# Shaping a nanobody against a replication protein A C-terminal domain

A phenylalanine juts from a helix of the target, a replication protein A C-terminal domain-containing protein from Desulfobacterales. Basic side chains surround it, and a nearby strand offers a glutamate and an arginine.

Target sequence: MARKATQISMDAAFKQILKDQGFLTKKDLDKLNAKIDRLEKAVKKAATAKAAATAQKRAVKGTGLRRTSATSTVLEAVQRSKKGVTFAALQKKTGFEEKKLRNIIFRLHKLGQLERVGRGVYVAVK

Starting nanobody: DVQLQASGGGSVQAGGSLRLSCVASQNIDDDPFGGWYRQVPGSQRERVALIYGDNIDYAGSVEGRFTISRDNAKNSIYLQMNNLKPEDSAVYYCRATYDGIYWGQGTQVTVSS

A model of the two together, with the target as the first chain:
Amino acid sequence: MARKATQISMDAAFKQILKDQGFLTKKDLDKLNAKIDRLEKAVKKAATAKAAATAQKRAVKGTGLRRTSATSTVLEAVQRSKKGVTFAALQKKTGFEEKKLRNIIFRLHKLGQLERVGRGVYVAVK
Amino acid sequence: DVQLQASGGGSVQAGGSLRLSCVASQNIDDDPFGGWYRQVPGSQRERVALIYGDNIDYAGSVEGRFTISRDNAKNSIYLQMNNLKPEDSAVYYCRATYDGIYWGQGTQVTVSS
């Protein structure tokens, strides 16, 4: 499952670097736009290839839940709330044990995807 | 409301040690995110260490040399810095979340060759 925040962050970071240089021509913009188009096509092509490779690995492995899946579950739960989500609400929604949920919250915070904004209240970082 | 006071910076020779302290003005949380960040002029502030309950994380460049700890009785977060290198020279900031997000003022760490 692709991470939307990562793609947006890289694009925004790249554009900010160009502005910080204070140097941008129409020719440079056209080149950049063409590269972005090529990358978009390559990503779509790679996603199709990844799906096929994933199907092959799935046939060999046949295992239960992955830790990436648990992390995504928590992030999505936090993203659905505008005002933030309490630890207790996350436990109730996910069914995760306290230690596991704390580890996931910490991981999301390290990745810059989650922030604590009050007493036991967590929000997704945009 | 909550204030963080950072201290313990100074000048040392490479290989030396320093201990940074960050004291909060009140105890309002059982499980805050705590952390230390550093900044060299002209660069972005870099995360050095994080603590959240039993979870601790370090930047790769300081792992094995720096130790973050917390003393809830003193409302303090510490950074023990051992085997210091010239590239560790920076202004160090503590950050914590209590009933909001708070930053301490910087404390200068300077490591000479």
């Amino acid at each position: 499952m692709a991470r939307k925040a990562t793609q947006i962050s890289m694009d925004a970071a790249f554009k900010q670097i160009l502005k910080d240089q204070g140097f941008l021509t129409k020719k440079d913009l056209d080149k950049l736009n063409a590269k972005i188009d090529r990358l978009e096509k390559a990503v779509k092509k790679a996603a199709t290839a990844k799906a096929a490779a994933t199907a092959q690995k799935r046939a060999v492995k046949g295992t239960g839940l992955r830790r990436t899946s648990a992390t995504s579950t928590v992030l999505e739960a936090v993203q659905r709330s505008k005002k933030g989500v309490t630890f207790a609400a996350l436990q109730k929604k996910t069914g995760f044990e306290e230690k596991k949920l704390r580890n996931i919250i910490f991981r999301l915070h390290k990745l810059g995807q989650l922030e604590r904004v009050g007493r036991g209240v967590y929000v997704a970082v945009k | 409301d909550v204030q963080l006071q950072a201290s313990g910076g100074g000048s040392v020779q490479a290989g030396g040690s320093l201990r940074l302290s960050c004291v909060a003005s009140q105890n309002i949380d059982d499980d805050p995110f705590g952390g230390w960040y550093r900044q060299v002029p002209g660069s972005q502030r870099e995360r050095v260490a994080l603590i959240y309950g039993d979870n601790i994380d370090y930047a790769g460049s300081v792992e094995g040399r720096f130790t973050i700890s917390r003393d809830n009785a003193k409302n303090s977060i510490y950074l023990q810095m051992n085997n210091l290198k010239p590239e560790d020279s920076a202004v160090y900031y503590c950050r914590a979340t209590y009933d909001g997000i708070y930053w301490g003022q910087g404390t200068q760490v300077t490591v000479s060759s």

All structures and binding outcomes here are computed, not measured. Numbering runs sequentially along each chain, without an antibody scheme. Each variant is made from and compared with the parent sequence, the best design so far, which only an improvement replaces.

## The helix face and the strand's glutamate

Binder I28 in CDR1 has no steady target contact, while L50 in CDR2 rests on target F106. Does I28K with L50N weaken predicted binding? Yes, it does, and no reliable pose emerges. Polar asparagine may suit the ring poorly, though either edit could be responsible.

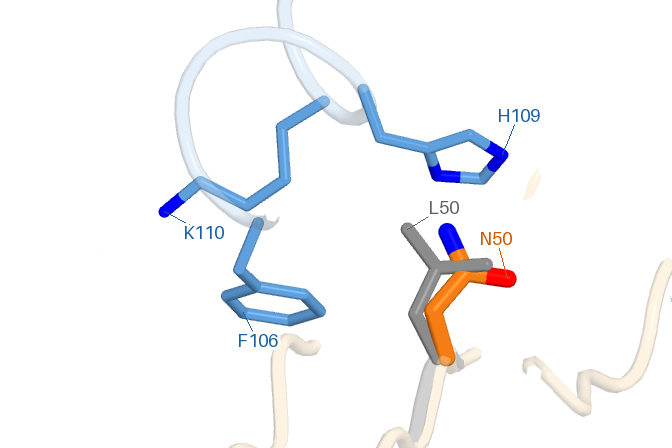
L50N overlaid on the parent pose, with the old side chain gray, the new one orange and target F106, H109 and K110 blue. Each close-up shows one of several predicted models, with close polar atoms joined by dashes; the description keeps to bonds found in a majority of the models.

Binder F33 in CDR1 nestles among target I105, F106, H109, R116 and Y122, and R95 in CDR3 forms a salt bridge with target E115. What would you anticipate from F33H with R95Y? A predicted decline. The binder cannot be placed confidently, perhaps because a hydrophobic ring and a charge pair disappear together.

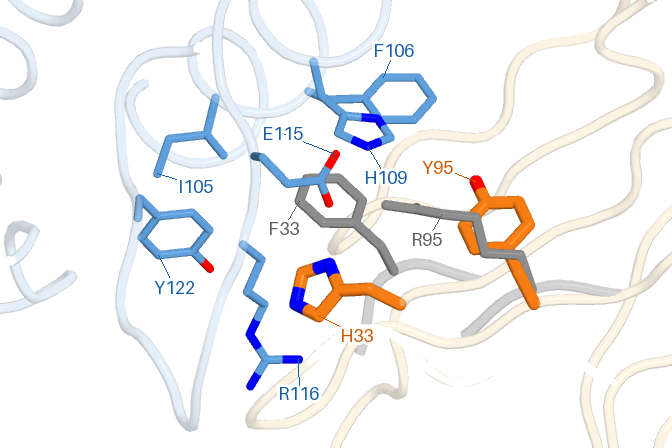
F33H and R95Y overlaid on the parent pose, near target F106, H109 and E115.

Is R95H alone, replacing that partner of target E115, predicted to make a better binder? No, a worse one, again without a dependable pose. Histidine is probably too short and too weakly charged to keep the salt bridge.

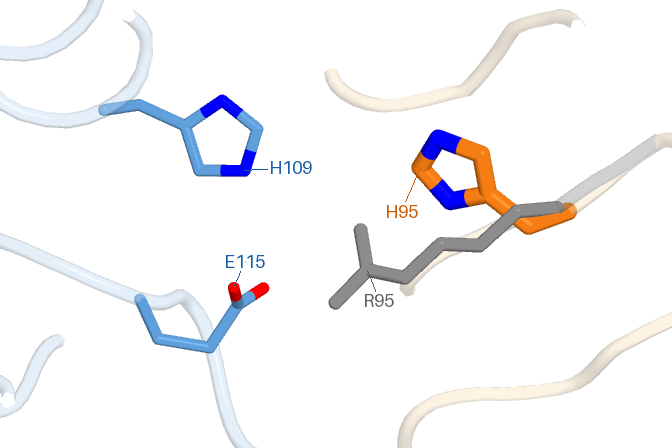
R95H overlaid on the parent pose, near target H109 and E115.

## The loops around the helix

In CDR2, G53 has no steady contact, while N55 hydrogen-bonds to target N103 and touches F106. Does G53F with N55L reduce predicted affinity? No, it raises it, and both edits carry forward. F53 lies against target R102, and L55 against N103 and F106. Added nonpolar contact may outweigh losses elsewhere, including binder D31's salt bridge to target R102.

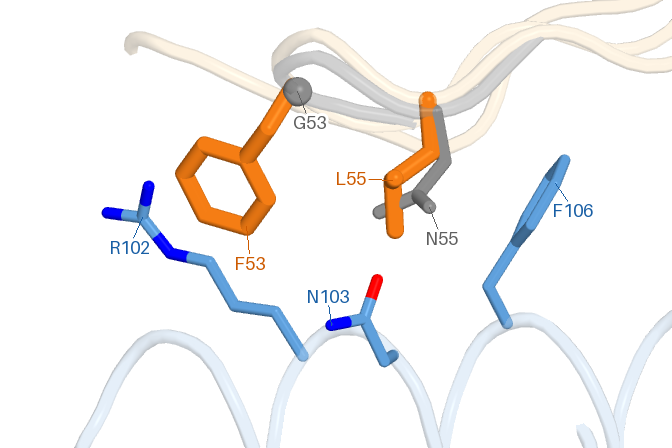
G53F and N55L in the new pose, with target R102, N103 and F106.

Binder P32 in CDR1 grazes target R116, while Y52 in CDR2 contacts target R102, I105 and F106 and hydrogen-bonds to Y122. Where does P32V with Y52E land relative to the parent sequence? Far above it in the prediction, so both are kept. The pose shifts: E52 touches target F106 and hydrogen-bonds to H109, while binder D31 gains a salt bridge to target R116 and a hydrogen bond to G120's backbone. V32 still only grazes the target, and this variant cannot apportion the credit.

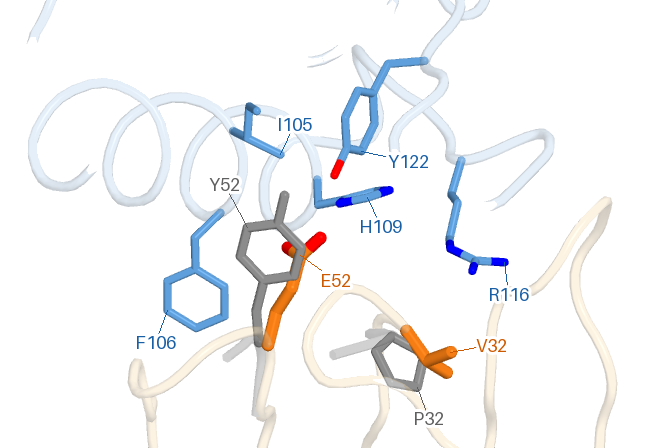
P32V and Y52E in the new pose, with target F106, H109 and R116.

Binder G100 in CDR3 only brushes target R116. Does G100R weaken modelled binding? Yes, it does. The arginine gains no contact, the pose moves, and binder F33 loses contact with target K110. Positive charge may be unwelcome near this basic surface, or the loop may need glycine's flexibility.

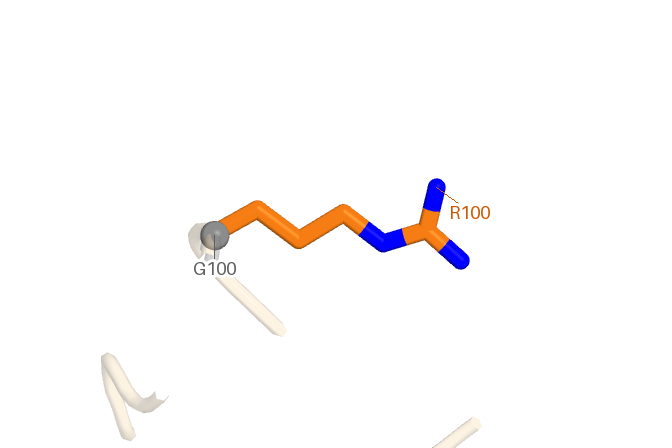
G100R in the new pose, with no target residue close enough to draw.

Binder E52 meets target F106 and H109, and L55 lies along target R102, N103 and F106. What would you expect from E52M with L55F? Essentially no predicted change, so the parent sequence stays. In a shifted pose, M52 adds target I105 and F55 reaches target K99. Losing the hydrogen bond to target H109, and binder I101's contact with target E115, may offset those gains.

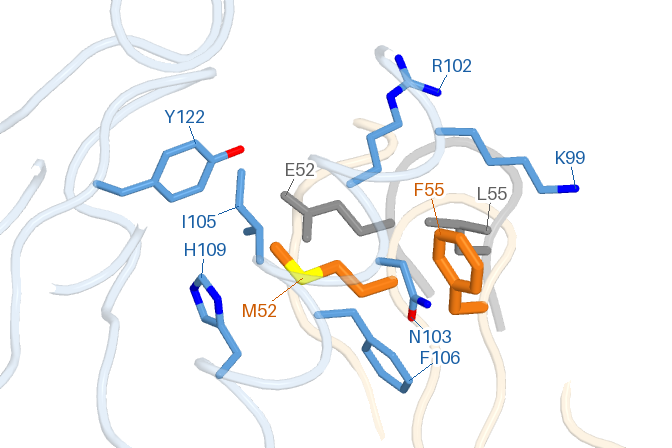
E52M and L55F with target K99, I105, F106 and H109.

Is E52Y, which replaces the glutamate bonded to target H109, predicted to bind better? Yes, and it becomes the parent sequence. The pose shifts, and tyrosine regains target R102, I105 and the Y122 hydrogen bond, suggesting that a polar-tipped ring suits this spot. Since restoring tyrosine helps, the earlier large gain points to P32V, though valine's scant contact does not explain it.

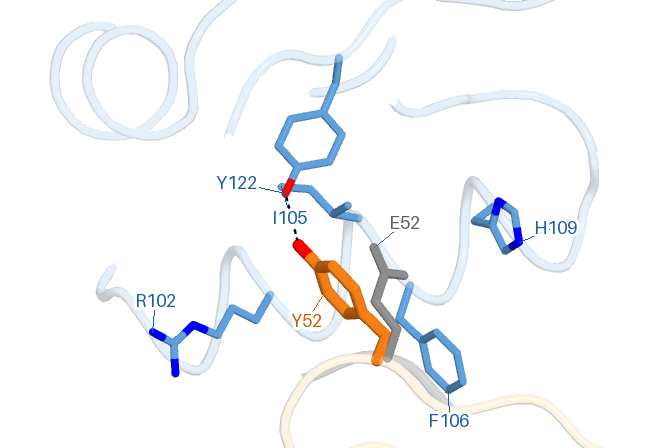
E52Y with target R102, I105, F106 and Y122.

## Where helix meets strand

Binder D31 in CDR1 bonds to target R116 and G120, while D57 in CDR2 touches target F106 and forms a salt bridge with K110. Does D31E with D57T reduce computed affinity? Yes, it reduces it. E31 keeps its salt bridge and reaches target R119 and Y122, but loses a backbone hydrogen bond to R116. T57 retains its packing without the charge pair. Either loss could matter.

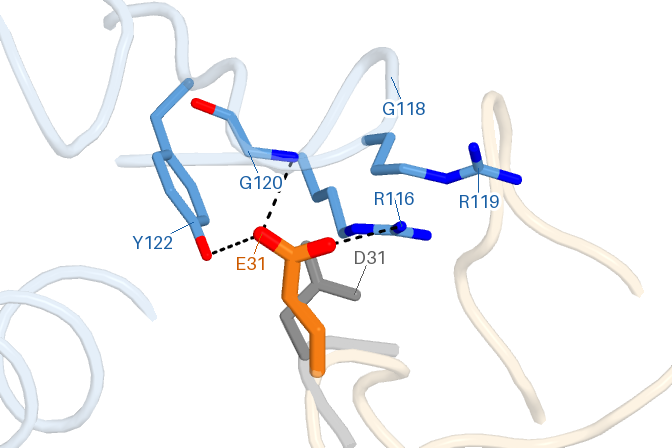
D31E with target R116, R119, G120 and Y122.

Binder F33 now sits among target I105, F106, H109, L114, R116 and Y122, and Y98 in CDR3 makes a backbone hydrogen bond with target R116. Where does F33L with Y98W land? Far below the parent sequence in predicted binding. W98 keeps its bond, but L33 reaches only target F106 and H109, and binder R95 and T97 let go of target E115. Leucine may underfill the pocket, although tryptophan could also disturb CDR3.

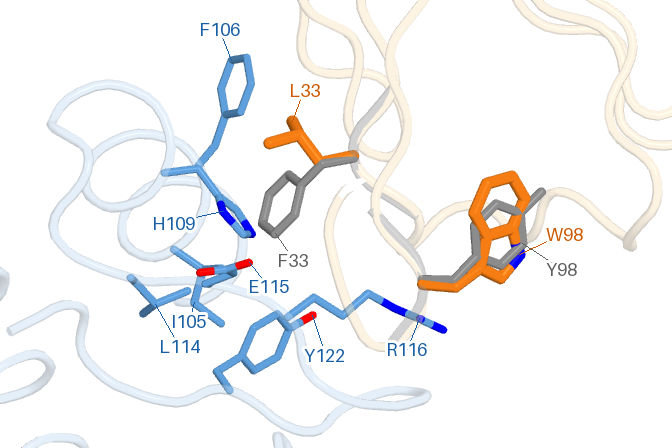
F33L and Y98W with target F106, H109, E115 and R116.

Binder F53 leans on target R102, and Y98 bonds to target R116. Does F53D with Y98D weaken predicted binding? Yes, greatly, leaving no trustworthy pose. Nearby arginines apparently do not make aspartates an adequate substitute for this pair of rings.

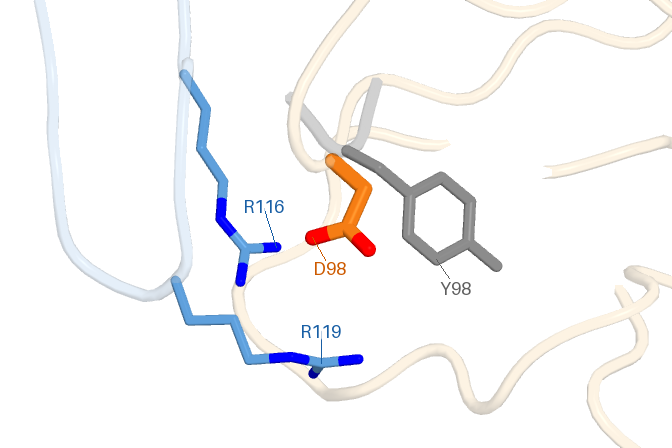
Y98D with target R116 and R119.

Binder F33 and Y52 both contact target I105, F106 and Y122. If you tried F33Y with Y52V, what would you anticipate? A steep predicted decline, with no settled pose. The added hydroxyl may crowd the pocket, valine may leave a gap, or both.

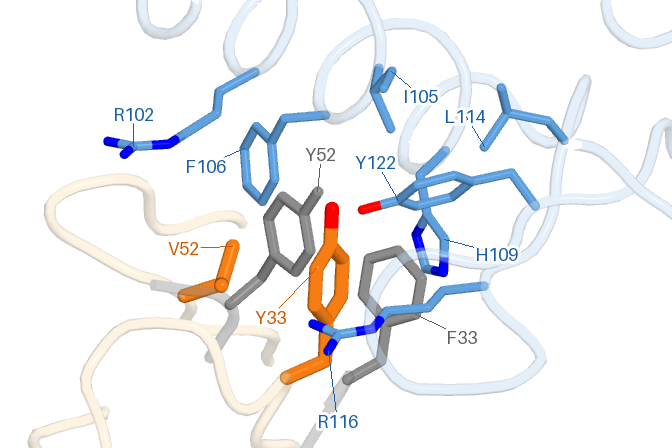
F33Y and Y52V with target I105, F106, H109 and Y122.

Binder Y52 covers the target helix, while Y98 bonds to target R116. Is Y52G with Y98W predicted to be the better binder? No, it is predicted worse. W98 preserves the backbone bond, but G52 scarcely reaches target F106. Lost aromatic packing is a plausible cause, though tryptophan may contribute.

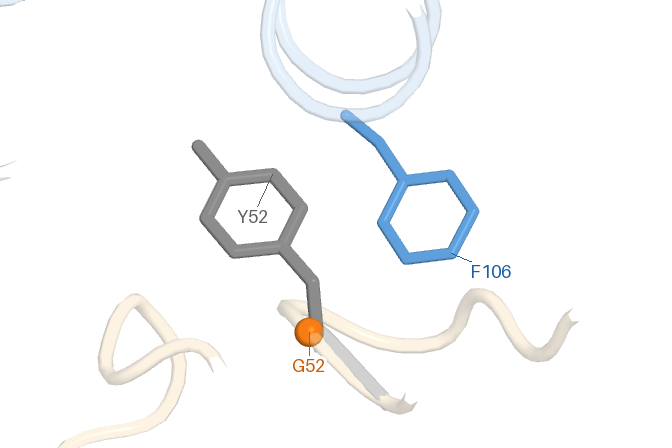
Y52G in the new pose, with target F106.

## The basic rim and the pocket within

Binder F53 rests on target R102, and D99 in CDR3 skims target R116, V117 and G118. Does F53L with D99Y reduce expected affinity? Yes, it does. Yet L53 still meets target R102, Y99 settles against target V117 and G118, and salt bridges form elsewhere. The contacts do not explain this decline.

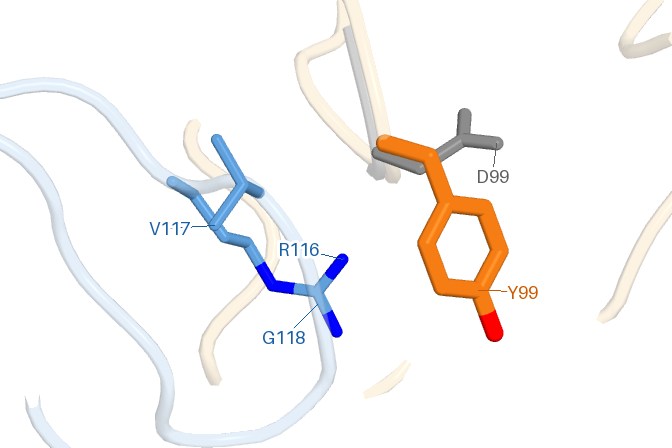
D99Y with target R116, V117 and G118.

Binder F53 and L55 together cover target R102, N103 and F106. Where does F53D with L55Y land relative to the parent sequence? It is predicted far below. D53 forms a salt bridge with target R102, and Y55 hydrogen-bonds to target K99's backbone. These polar bonds may not repay the cost of shedding water and giving up nonpolar side chains.

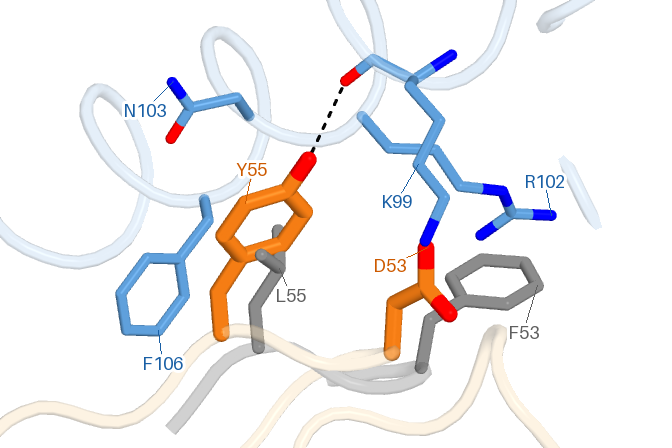
F53D and L55Y with target K99, R102, N103 and F106.

Binder D31 holds target R116 and G120, while F53 touches target R102. What outcome would you expect from D31P with F53L? A large predicted decline. In a shifted pose, L53 keeps its contact, but P31 retains only the backbone bond to target R116. Losing aspartate's other bonds probably hurts, although proline's effect is not isolated.

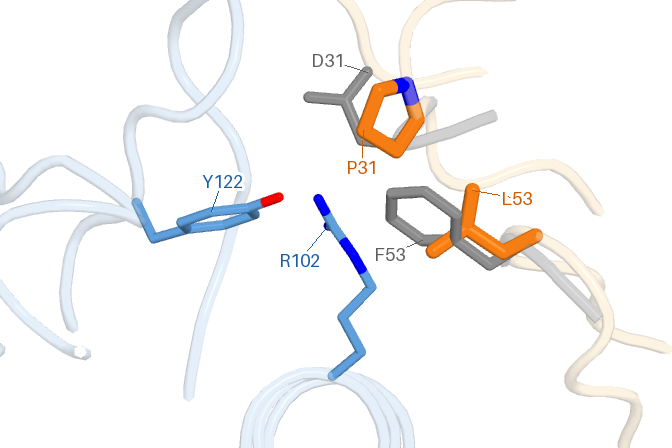
D31P and F53L in the new pose, with target R102 and Y122.

Binder F33 spans the pocket from target F106 to R116. What would you anticipate from F33D alone? A sharp drop in predicted binding, with no reliable placement. A short, charged side chain probably cannot fill this pocket or tolerate burial there.

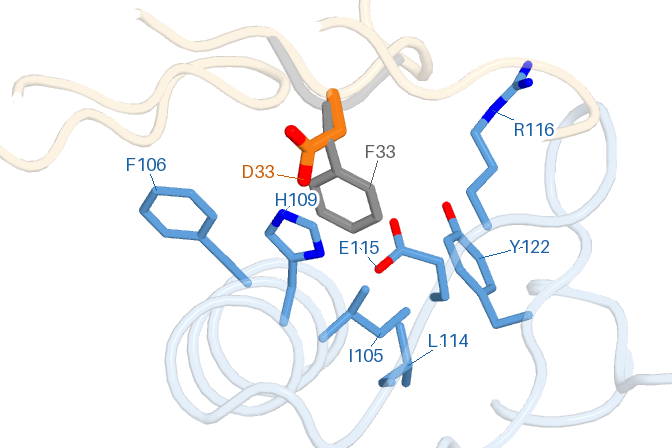
F33D overlaid on the parent pose, near target I105, F106, L114 and R116.

## The whole interface

The best design carries P32V, G53F and N55L, and is predicted to bind far better than the starting nanobody, with a confidently modelled interface.

Final sequence: DVQLQASGGGSVQAGGSLRLSCVASQNIDDDVFGGWYRQVPGSQRERVALIYFDLIDYAGSVEGRFTISRDNAKNSIYLQMNNLKPEDSAVYYCRATYDGIYWGQGTQVTVSS

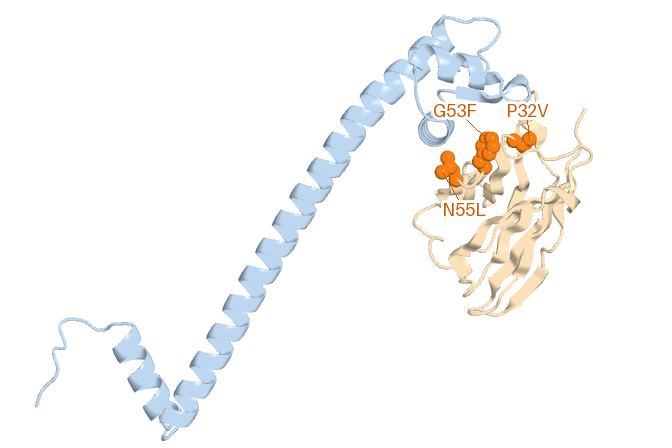
The final complex, with the target pale blue, the binder pale orange and the P32V, G53F and N55L side chains as orange spheres.

The predictions favor a nonpolar core on the binder: phenylalanine at 33 between the target's helix and strand, tyrosine at 52 reaching target Y122, and L50, F53 and L55 along the helix, though evidence for those last three comes only from paired edits. Valine is preferred to proline at 32, perhaps through loop shape.

Around that core, they favor matched charges: binder D31 with target R116, binder D57 with target K110, and a long, positive R95 with target E115. They argue against a small or charged residue at binder position 33, arginine at 100, and trading aromatic rings for aspartate merely because the target is basic.